# Fitting a minibinder to an InsJ-like helix-turn-helix protein

How does a small protein cover a greasy patch that has charged residues all around it? Burying nonpolar surface is generally favorable, but taking water away from a charge is costly unless a partner replaces it. This site poses that problem, with leucine, isoleucine and phenylalanine lying beside lysine, aspartate and glutamate.

The target is the insertion element IS150 protein InsJ-like helix-turn-helix domain-containing protein from Helcococcus kunzii. All structures and binding outcomes here are computed rather than measured.

Target sequence: MPKYSLDFKIKVVKEYLDGKSGGRELVSKKFNIPNSTLENWINWFNIEGIEGLMKKHSNDKYSGEFKLSVIKYRQINNLSYRETAEHFNIRNASMVASWTKKYEEESMVNRCN

Starting minibinder, 65 residues: HPLSPAALREFRAIIIAAGARLQRYIRRLRRENGGRPFSRADERKIRVAQLDYLDEVLRAYARLQ

Modelled complex:
Amino acid sequence: MPKYSLDFKIKVVKEYLDGKSGGRELVSKKFNIPNSTLENWINWFNIEGIEGLMKKHSNDKYSGEFKLSVIKYRQINNLSYRETAEHFNIRNASMVASWTKKYEEESMVNRCN
Amino acid sequence: HPLSPAALREFRAIIIAAGARLQRYIRRLRRENGGRPFSRADERKIRVAQLDYLDEVLRAYARLQ
């Protein structure tokens, strides 16, 4: 049995997006969930929408798949590194910049594949 | 309470369609913005669209239980 129901997760994410209850820390306190749990829900919601809330993600932070999703989200939405880091609750915008630089270097090398 | 296999298929189709509509809206906003970074007003529009998407999914889930 999942620890949190899908409809509960959706309601919490809605509360965060609505902004009426403040930031992540205050929303997590209001709903009595760990801050890291809320951060995880928001990150996977941004990547996969509702399906990101339905799955148990086995990877810890900063998997290659997660990094690629962050890079593509930034490109699609034309965001700054700082805006991207804030959106995904990544501690340091320079991490997003570093991942993006490495991805671009690899893409230039492998562009025809 | 988990959905039946048939209800789950219908629910997944609904969330895929709703997600595609949200993504098309965001892509349209980017085109209208000329590829520039989103303004705070555009970010608010996206947030409203995300909230509408979540409401649609909640209603669908409640119907299919």
């Amino acid at each position: 049995m999942p620890k949190y129901s899908l409809d509960f997760k959706i309601k919490v994410v809605k509360e965060y997006l609505d902004g009426k209850s403040g930031g992540r820390e205050l929303v997590s306190k209001k709903f009595n969930i760990p801050n890291s749990t809320l951060e995880n829900w928001i990150n996977w919601f941004n990547i996969e929408g509702i399906e990101g809330l339905m799955k148990k993600h086995s990877n810890d932070k900063y998997s290659g798949e997660f990094k690629l999703s962050v890079i593509k989200y930034r490109q699609i939405n034309n965001l700054s590194y700082r805006e991207t880091a804030e959106h995904f609750n990544i501690r340091n915008a320079s991490m997003v910049a570093s991942w993006t630089k490495k991805y671009e270097e690899e893409s230039m090398v492998n562009r025809c594949n | 309470h988990p959905l039946s296999p048939a209800a789950l298929r219908e629910f997944r189709a609904i969330i895929i369609a709703a997600g595609a509509r949200l993504q098309r809206y965001i892509r349209r906003l980017r085109r209208e913005n000329g590829g520039r970074p989103f303004s705070r007003a555009d970010e608010r529009k996206i947030r409203v669209a995300q909230l509408d998407y979540l409401d649609e999914v909640l209603r669908a889930y409640a119907r299919l239980q």

The binder has two helices joined by a loop, and every replacement is made in the binder. Each mutant is built from and compared with the template, the best design so far.

## 1. Ile15 to Val

Does Ile15 to Val undermine what the template already does well?

Result: No, it is predicted to keep pace. On helix 1, Ile15 rests against target Ile50 and Glu51. Valine, one carbon smaller, keeps only Ile50, so the other contact seems dispensable. The template stays.

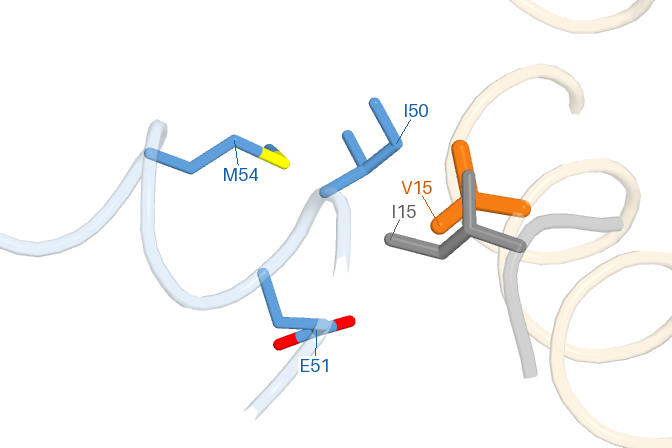
Ile15 to Val, with the old side chain gray, the new one orange, and target Ile50, Glu51 and Met54 blue. In every panel, a dashed line is a polar contact in that particular model; the text goes by what most predictions agree on, which may be fewer bonds.

## 2. Ile15 to Val and Gly35 to His

Do Ile15 to Val and Gly35 to His make a better binder?

Result: No, predicted binding is about the same. Valine again touches only target Ile50. In the loop, His35 packs against and hydrogen-bonds to target Asn78, which the glycine backbone already engaged. Neither replacement is kept.

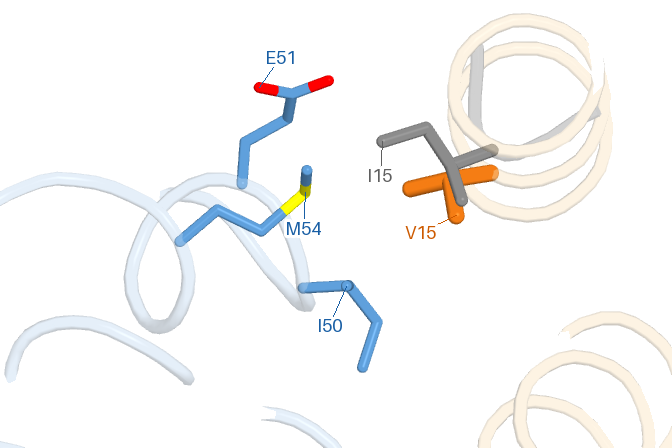
Ile15 to Val beside target Ile50, Glu51 and Met54.

## 3. Arg36 to Thr

Is the effect of Arg36 to Thr on affinity positive, negative, or null?

Result: Null, as modelled. This loop position loses its backbone hydrogen bond to target Asn78 and finds no substitute, suggesting that the bond contributes little. The template keeps arginine.

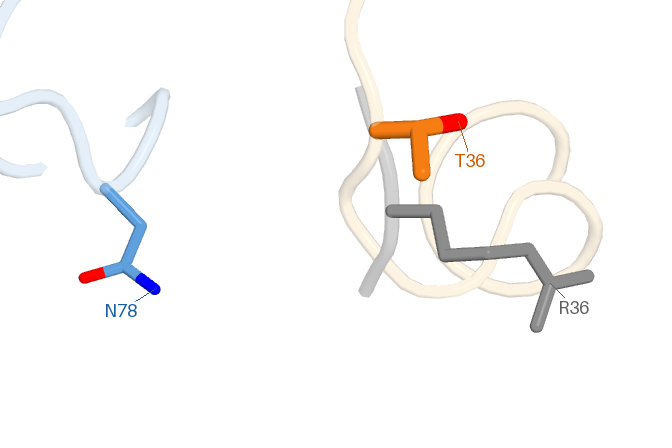
Arg36 to Thr near target Asn78.

## 4. Arg30 to His

What consequence does Arg30 to His have for binding?

Result: Essentially none is predicted. Arg30, on helix 1, lies against target Ile76 and Asn77 and hydrogen-bonds to their backbone. Histidine only grazes that region, while binder Gln50 settles against target Phe45. The lost contacts may be minor or compensated, and the template stands.

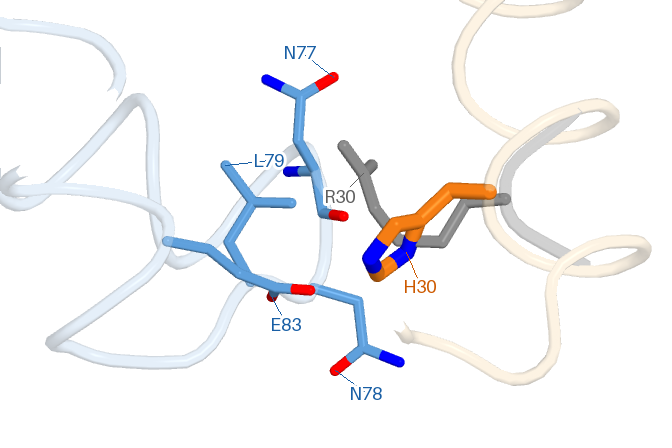
Arg30 to His near target Asn77, Asn78, Leu79 and Glu83, with the old binder overlaid on the new pose.

## 5. Gln50 to Thr

Does Gln50 to Thr undermine the template's strengths?

Result: No, it builds on them, with a large predicted gain. Gln50, on helix 2, only brushes target Leu17, Phe45 and Asn46, whereas threonine packs against Phe45. Its short, branched side chain offers a methyl group, which probably suits the ring better than a flexible amide does. Binder Leu58 also reaches target Lys11. This mutant becomes the template.

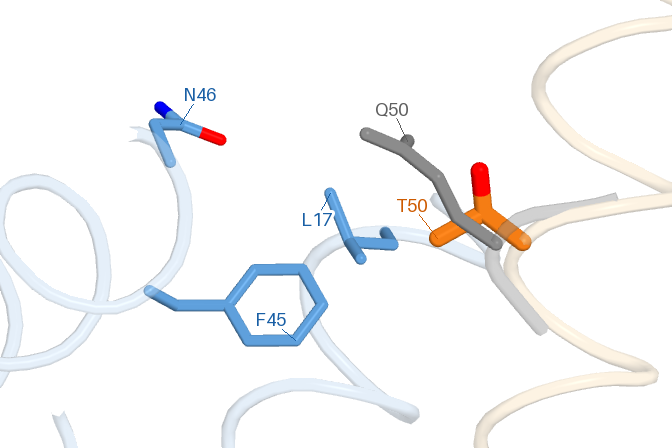
Gln50 to Thr beside target Leu17, Phe45 and Asn46.

## 6. Arg12 to Lys and Leu58 to Phe

Do Arg12 to Lys and Leu58 to Phe improve the binder?

Result: No, it is predicted to be far worse. Arg12, on helix 1, forms a salt bridge with target Glu51 and leans on Met54. Lysine holds neither contact, despite having the same charge. On helix 2, Phe58 keeps target Asp7 and Ile10 but loses Lys11. Either replacement could be responsible, and both are dropped.

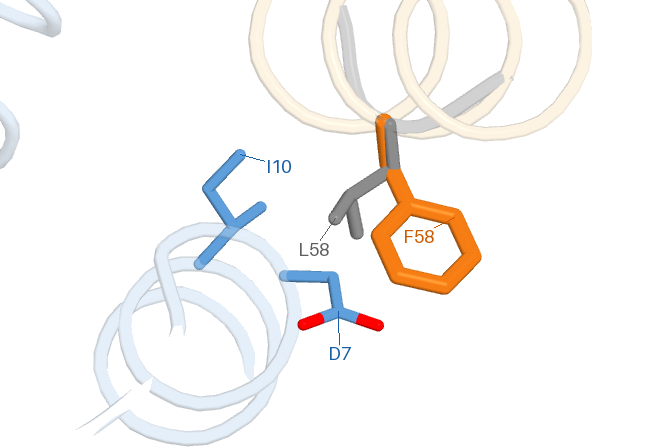
Leu58 to Phe beside target Asp7 and Ile10, with the old binder overlaid on the new pose.

## 7. Tyr61 to Asn

Is the effect of Tyr61 to Asn on affinity positive, negative, or null?

Result: Negative, in the prediction. Tyr61, on helix 2, covers target Leu6 and Asp7, while asparagine offers only a hydrogen bond to Asp7. Some packing is gained elsewhere, but binder Phe11 loses target Leu6, and binder Leu51 loses target Leu17 and Asp18. A small polar group apparently cannot stand in for the ring, so tyrosine stays.

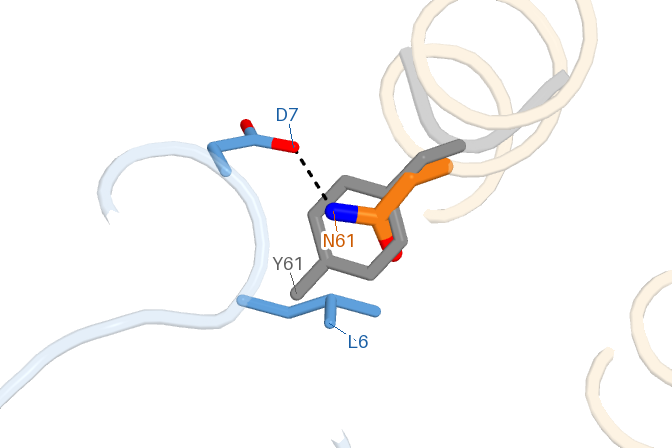
Tyr61 to Asn beside target Leu6 and Asp7.

## 8. Arg12 to Ala

What does Arg12 to Ala do to binding?

Result: Predicted binding becomes weaker. Alanine has neither the charge to pair with target Glu51 nor the reach to touch Met54. Binder Phe11 also loses Met54, and binder Tyr61 loses target Leu6. This single replacement isolates the value of arginine, which is retained.

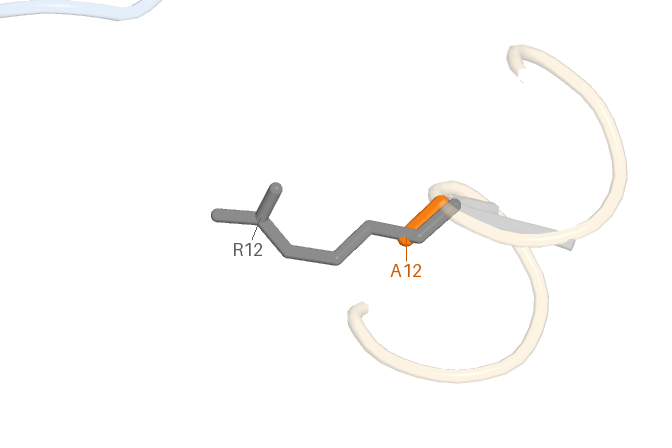
Arg12 to Ala, with the old binder overlaid on the new pose and no target residue close enough to draw.

## 9. Ala13 to Pro

Does Ala13 to Pro undermine what the template does well?

Result: No, it builds on it, and predicted binding improves. Neither residue makes a lasting target contact from this helix 1 position, and binder Arg47 loses its packing against target Leu17. The contacts do not explain the gain, and proline usually disturbs helices. Pro13 joins the template.

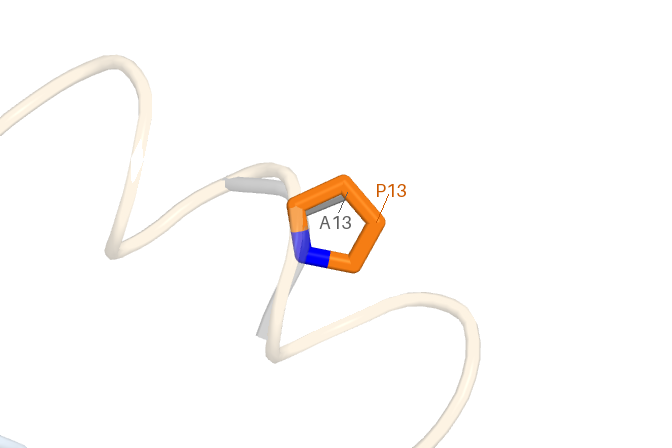
Ala13 to Pro, with the old binder overlaid on the new pose and no target residue close enough to draw.

## 10. His1 to Ser and Val57 to Gly

Do His1 to Ser and Val57 to Gly make a better binder?

Result: Yes, they are predicted to. Position 1 has no stable target contact either way. On helix 2, glycine gives up most of valine's contact with target Ile50. Meanwhile binder Phe11, Arg12 and Ile16 gain packing against target Ile50, Met54 and Glu51, respectively. Removing bulk may let helix 1 settle closer, although neither replacement can be credited alone. Both are carried forward.

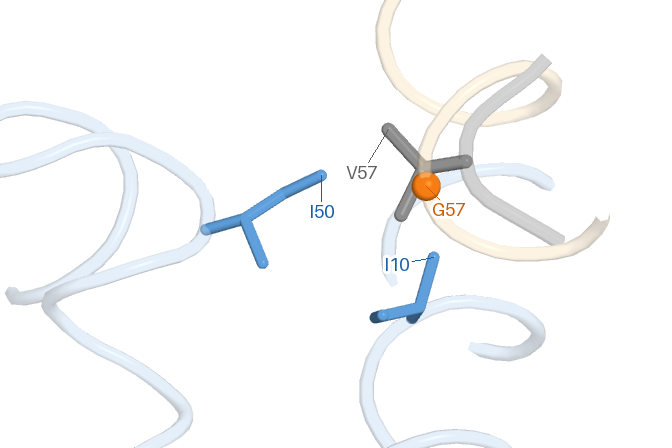
Val57 to Gly beside target Ile10 and Ile50.

## 11. Asp55 to His

Is the effect of Asp55 to His on affinity positive, negative, or null?

Result: Null, as computed. Asp55, on helix 2, forms a salt bridge with target Lys14, which histidine hardly reaches. Binder Arg47 and Thr50 gain contact with target Leu17, perhaps offsetting the loss. Aspartate stays.

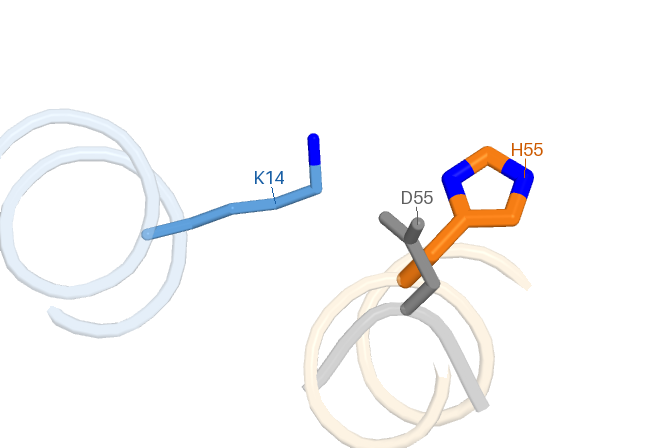
Asp55 to His beside target Lys14.

## 12. Thr50 to Phe

What consequence does Thr50 to Phe have for binding?

Result: Predicted binding is about unchanged. Threonine touches target Phe45 and Val109, while phenylalanine touches Phe45 and Leu17. Nonpolar contact with Phe45 may matter more than side-chain size. The template keeps threonine.

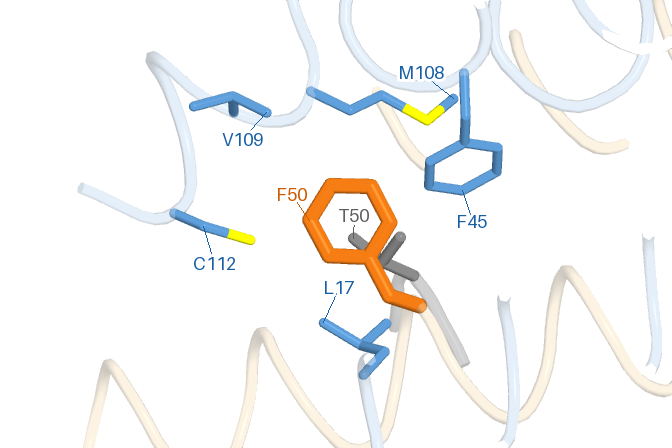
Thr50 to Phe among target Leu17, Phe45, Met108, Val109 and Cys112.

## 13. Glu43 to Val and Leu54 to Tyr

Do Glu43 to Val and Leu54 to Tyr undermine the template?

Result: Yes, the predicted loss is large. Both sit on helix 2, where Val43 merely skims target Cys112. Leu54 nestles among target Ile10, Val13, Lys14, Phe45 and Ile50, and tyrosine keeps these neighbors and adds Leu17. Its bulk and hydroxyl may fit this greasy pocket poorly, though the paired change leaves the cause uncertain. Neither is kept.

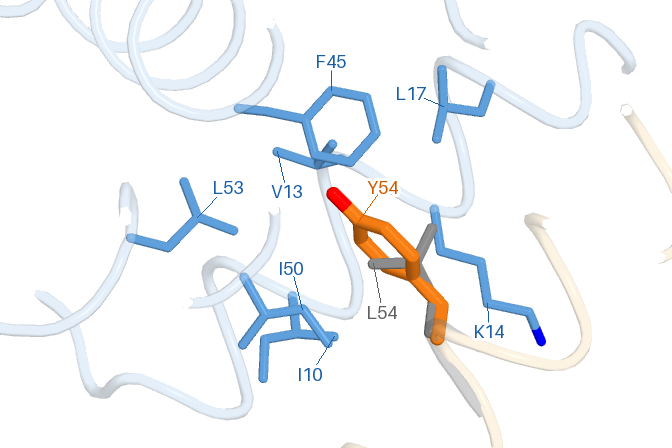
Leu54 to Tyr among target Ile10, Val13, Lys14, Leu17, Phe45, Ile50 and Leu53.

## 14. Arg12 to Met and Tyr53 to Leu

Do Arg12 to Met and Tyr53 to Leu improve the binder?

Result: No, the prediction is far worse. The mutant cannot be placed reliably on the target, so its contacts are unknown. Methionine lacks the charge to pair with target Glu51. Leucine lacks the ring and hydroxyl of Tyr53, which reaches from helix 2 to target Phe45 and Ile50 and hydrogen-bonds to the latter's backbone. Both losses could matter, and the template stands.

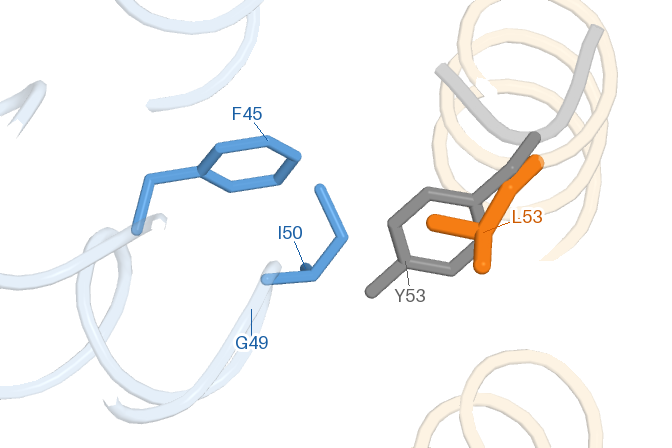
Tyr53 to Leu near target Phe45, Gly49 and Ile50.

## 15. Arg30 to Lys and Ile46 to Tyr

Is the effect of Arg30 to Lys with Ile46 to Tyr positive, negative, or null?

Result: Null for predicted affinity, although the pose shifts. In this template, neither Arg30 nor Ile46, on helix 2, holds a target contact, and their replacements make none either. Both are left behind.

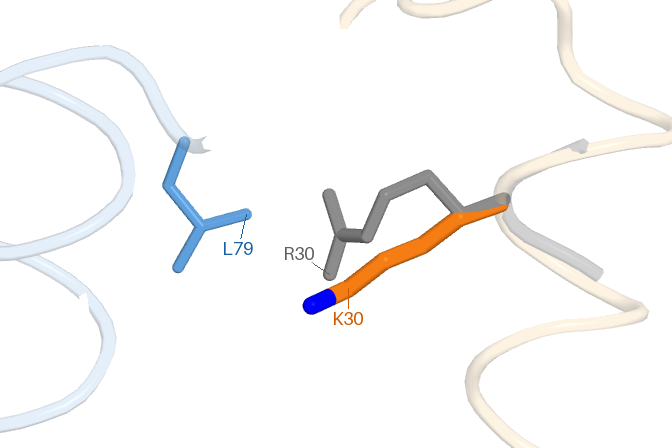
Arg30 to Lys near target Leu79, with the old binder overlaid on the new pose.

## 16. Glu43 to Trp

What does Glu43 to Trp do to binding?

Result: Modelled binding stays about level. Like glutamate, the large ring finds no lasting partner on the target. Binder Arg47 and Thr50 pick up target Leu17 without evident benefit, and the template is unchanged.

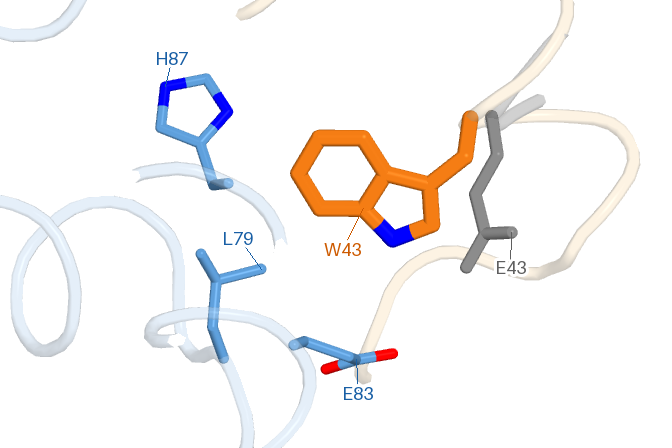
Glu43 to Trp near target Leu79, Glu83 and His87, with the old binder overlaid on the new pose.

## 17. Ile46 to Trp

Does Ile46 to Trp undermine the template's strengths?

Result: No, it is expected to keep pace. Neither side chain engages the target, so the added nonpolar surface presumably has nothing to cover. Isoleucine stays.

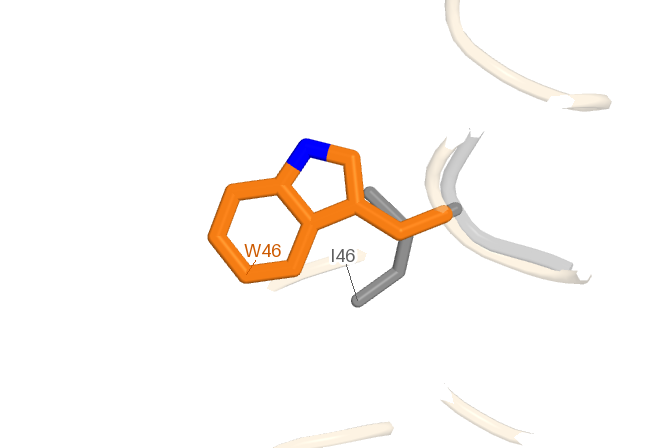
Ile46 to Trp, with the old binder overlaid on the new pose and no target residue close enough to draw.

## 18. Phe11 to Arg and Tyr61 to Gln

Do Phe11 to Arg and Tyr61 to Gln make a better binder?

Result: No, a far worse one is predicted. Phe11, on helix 1, packs against target Leu6, Ile50 and Met54, and arginine trades all that for a salt bridge with target Asp7. Gln61 hydrogen-bonds to the same aspartate but loses Leu6. The new polar contacts apparently cannot repay the combined loss of aromatic packing. Both replacements are dropped.

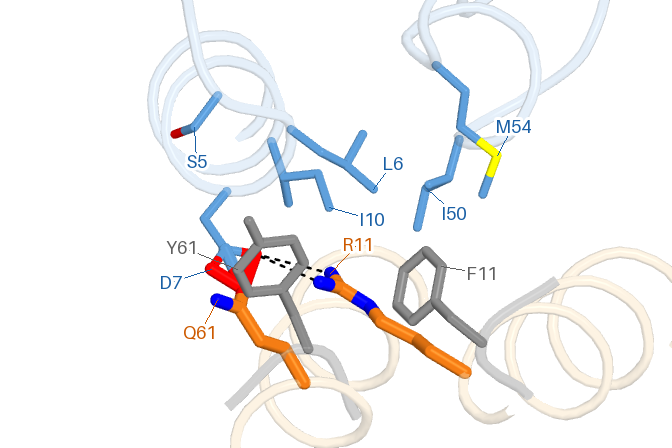
Phe11 to Arg and Tyr61 to Gln among target Ser5, Leu6, Asp7, Ile10, Ile50 and Met54.

## 19. Glu43 to Arg

Is the effect of Glu43 to Arg on affinity positive, negative, or null?

Result: Null, by prediction. Neither residue makes a persistent target contact, which probably explains why reversing the charge matters so little. The template stays.

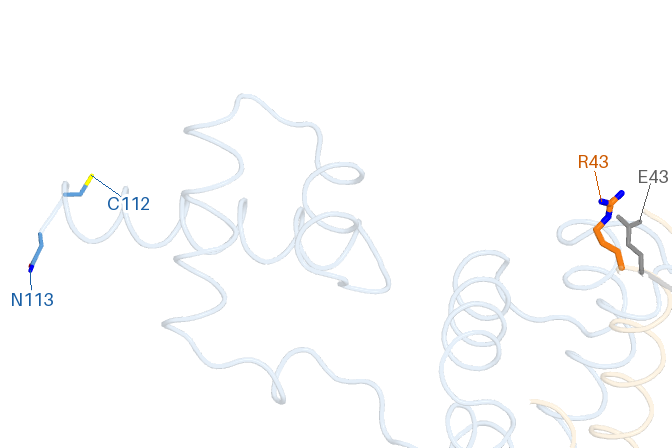
Glu43 to Arg near target Cys112 and Asn113.

## What this target wants from a binder

The best design carries Gln50 to Thr, Ala13 to Pro, His1 to Ser and Val57 to Gly. It is predicted to bind far better than the start, and its interface is modelled with confidence.

Final sequence: SPLSPAALREFRPIIIAAGARLQRYIRRLRRENGGRPFSRADERKIRVATLDYLDEGLRAYARLQ

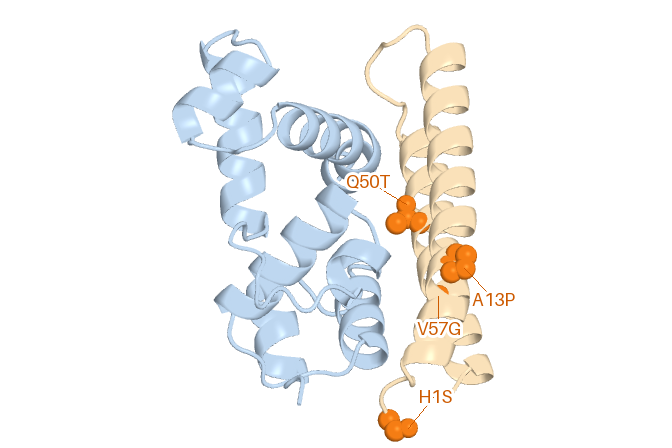
The final complex, with the target pale blue, the binder pale orange, and side chains that differ from the start as orange spheres.

The predictions favor a closely fitted nonpolar core. Binder Leu54 fills the pocket around target Ile10, Phe45 and Ile50, flanked by binder Leu51, Tyr53 and Leu58. The rings of binder Phe11 and Tyr61 cover target Leu6. At binder position 50, threonine or phenylalanine against target Phe45 is preferred to glutamine. Glycine at 57 is favored together with serine at 1, as is proline at 13, for unclear reasons.

Among the charges, the predictions favor keeping binder Arg12 against target Glu51, while the salt bridge from binder Asp55 appears replaceable. The changes tried at binder positions 15, 30, 35, 36, 43 and 46 make little difference.

The predictions argue against shortening Arg12 to alanine or trading the rings over target Leu6 for polar side chains. They also caution against aromatic residues at binder positions 54 and 58 and against losing Tyr53, though that evidence comes only from paired replacements.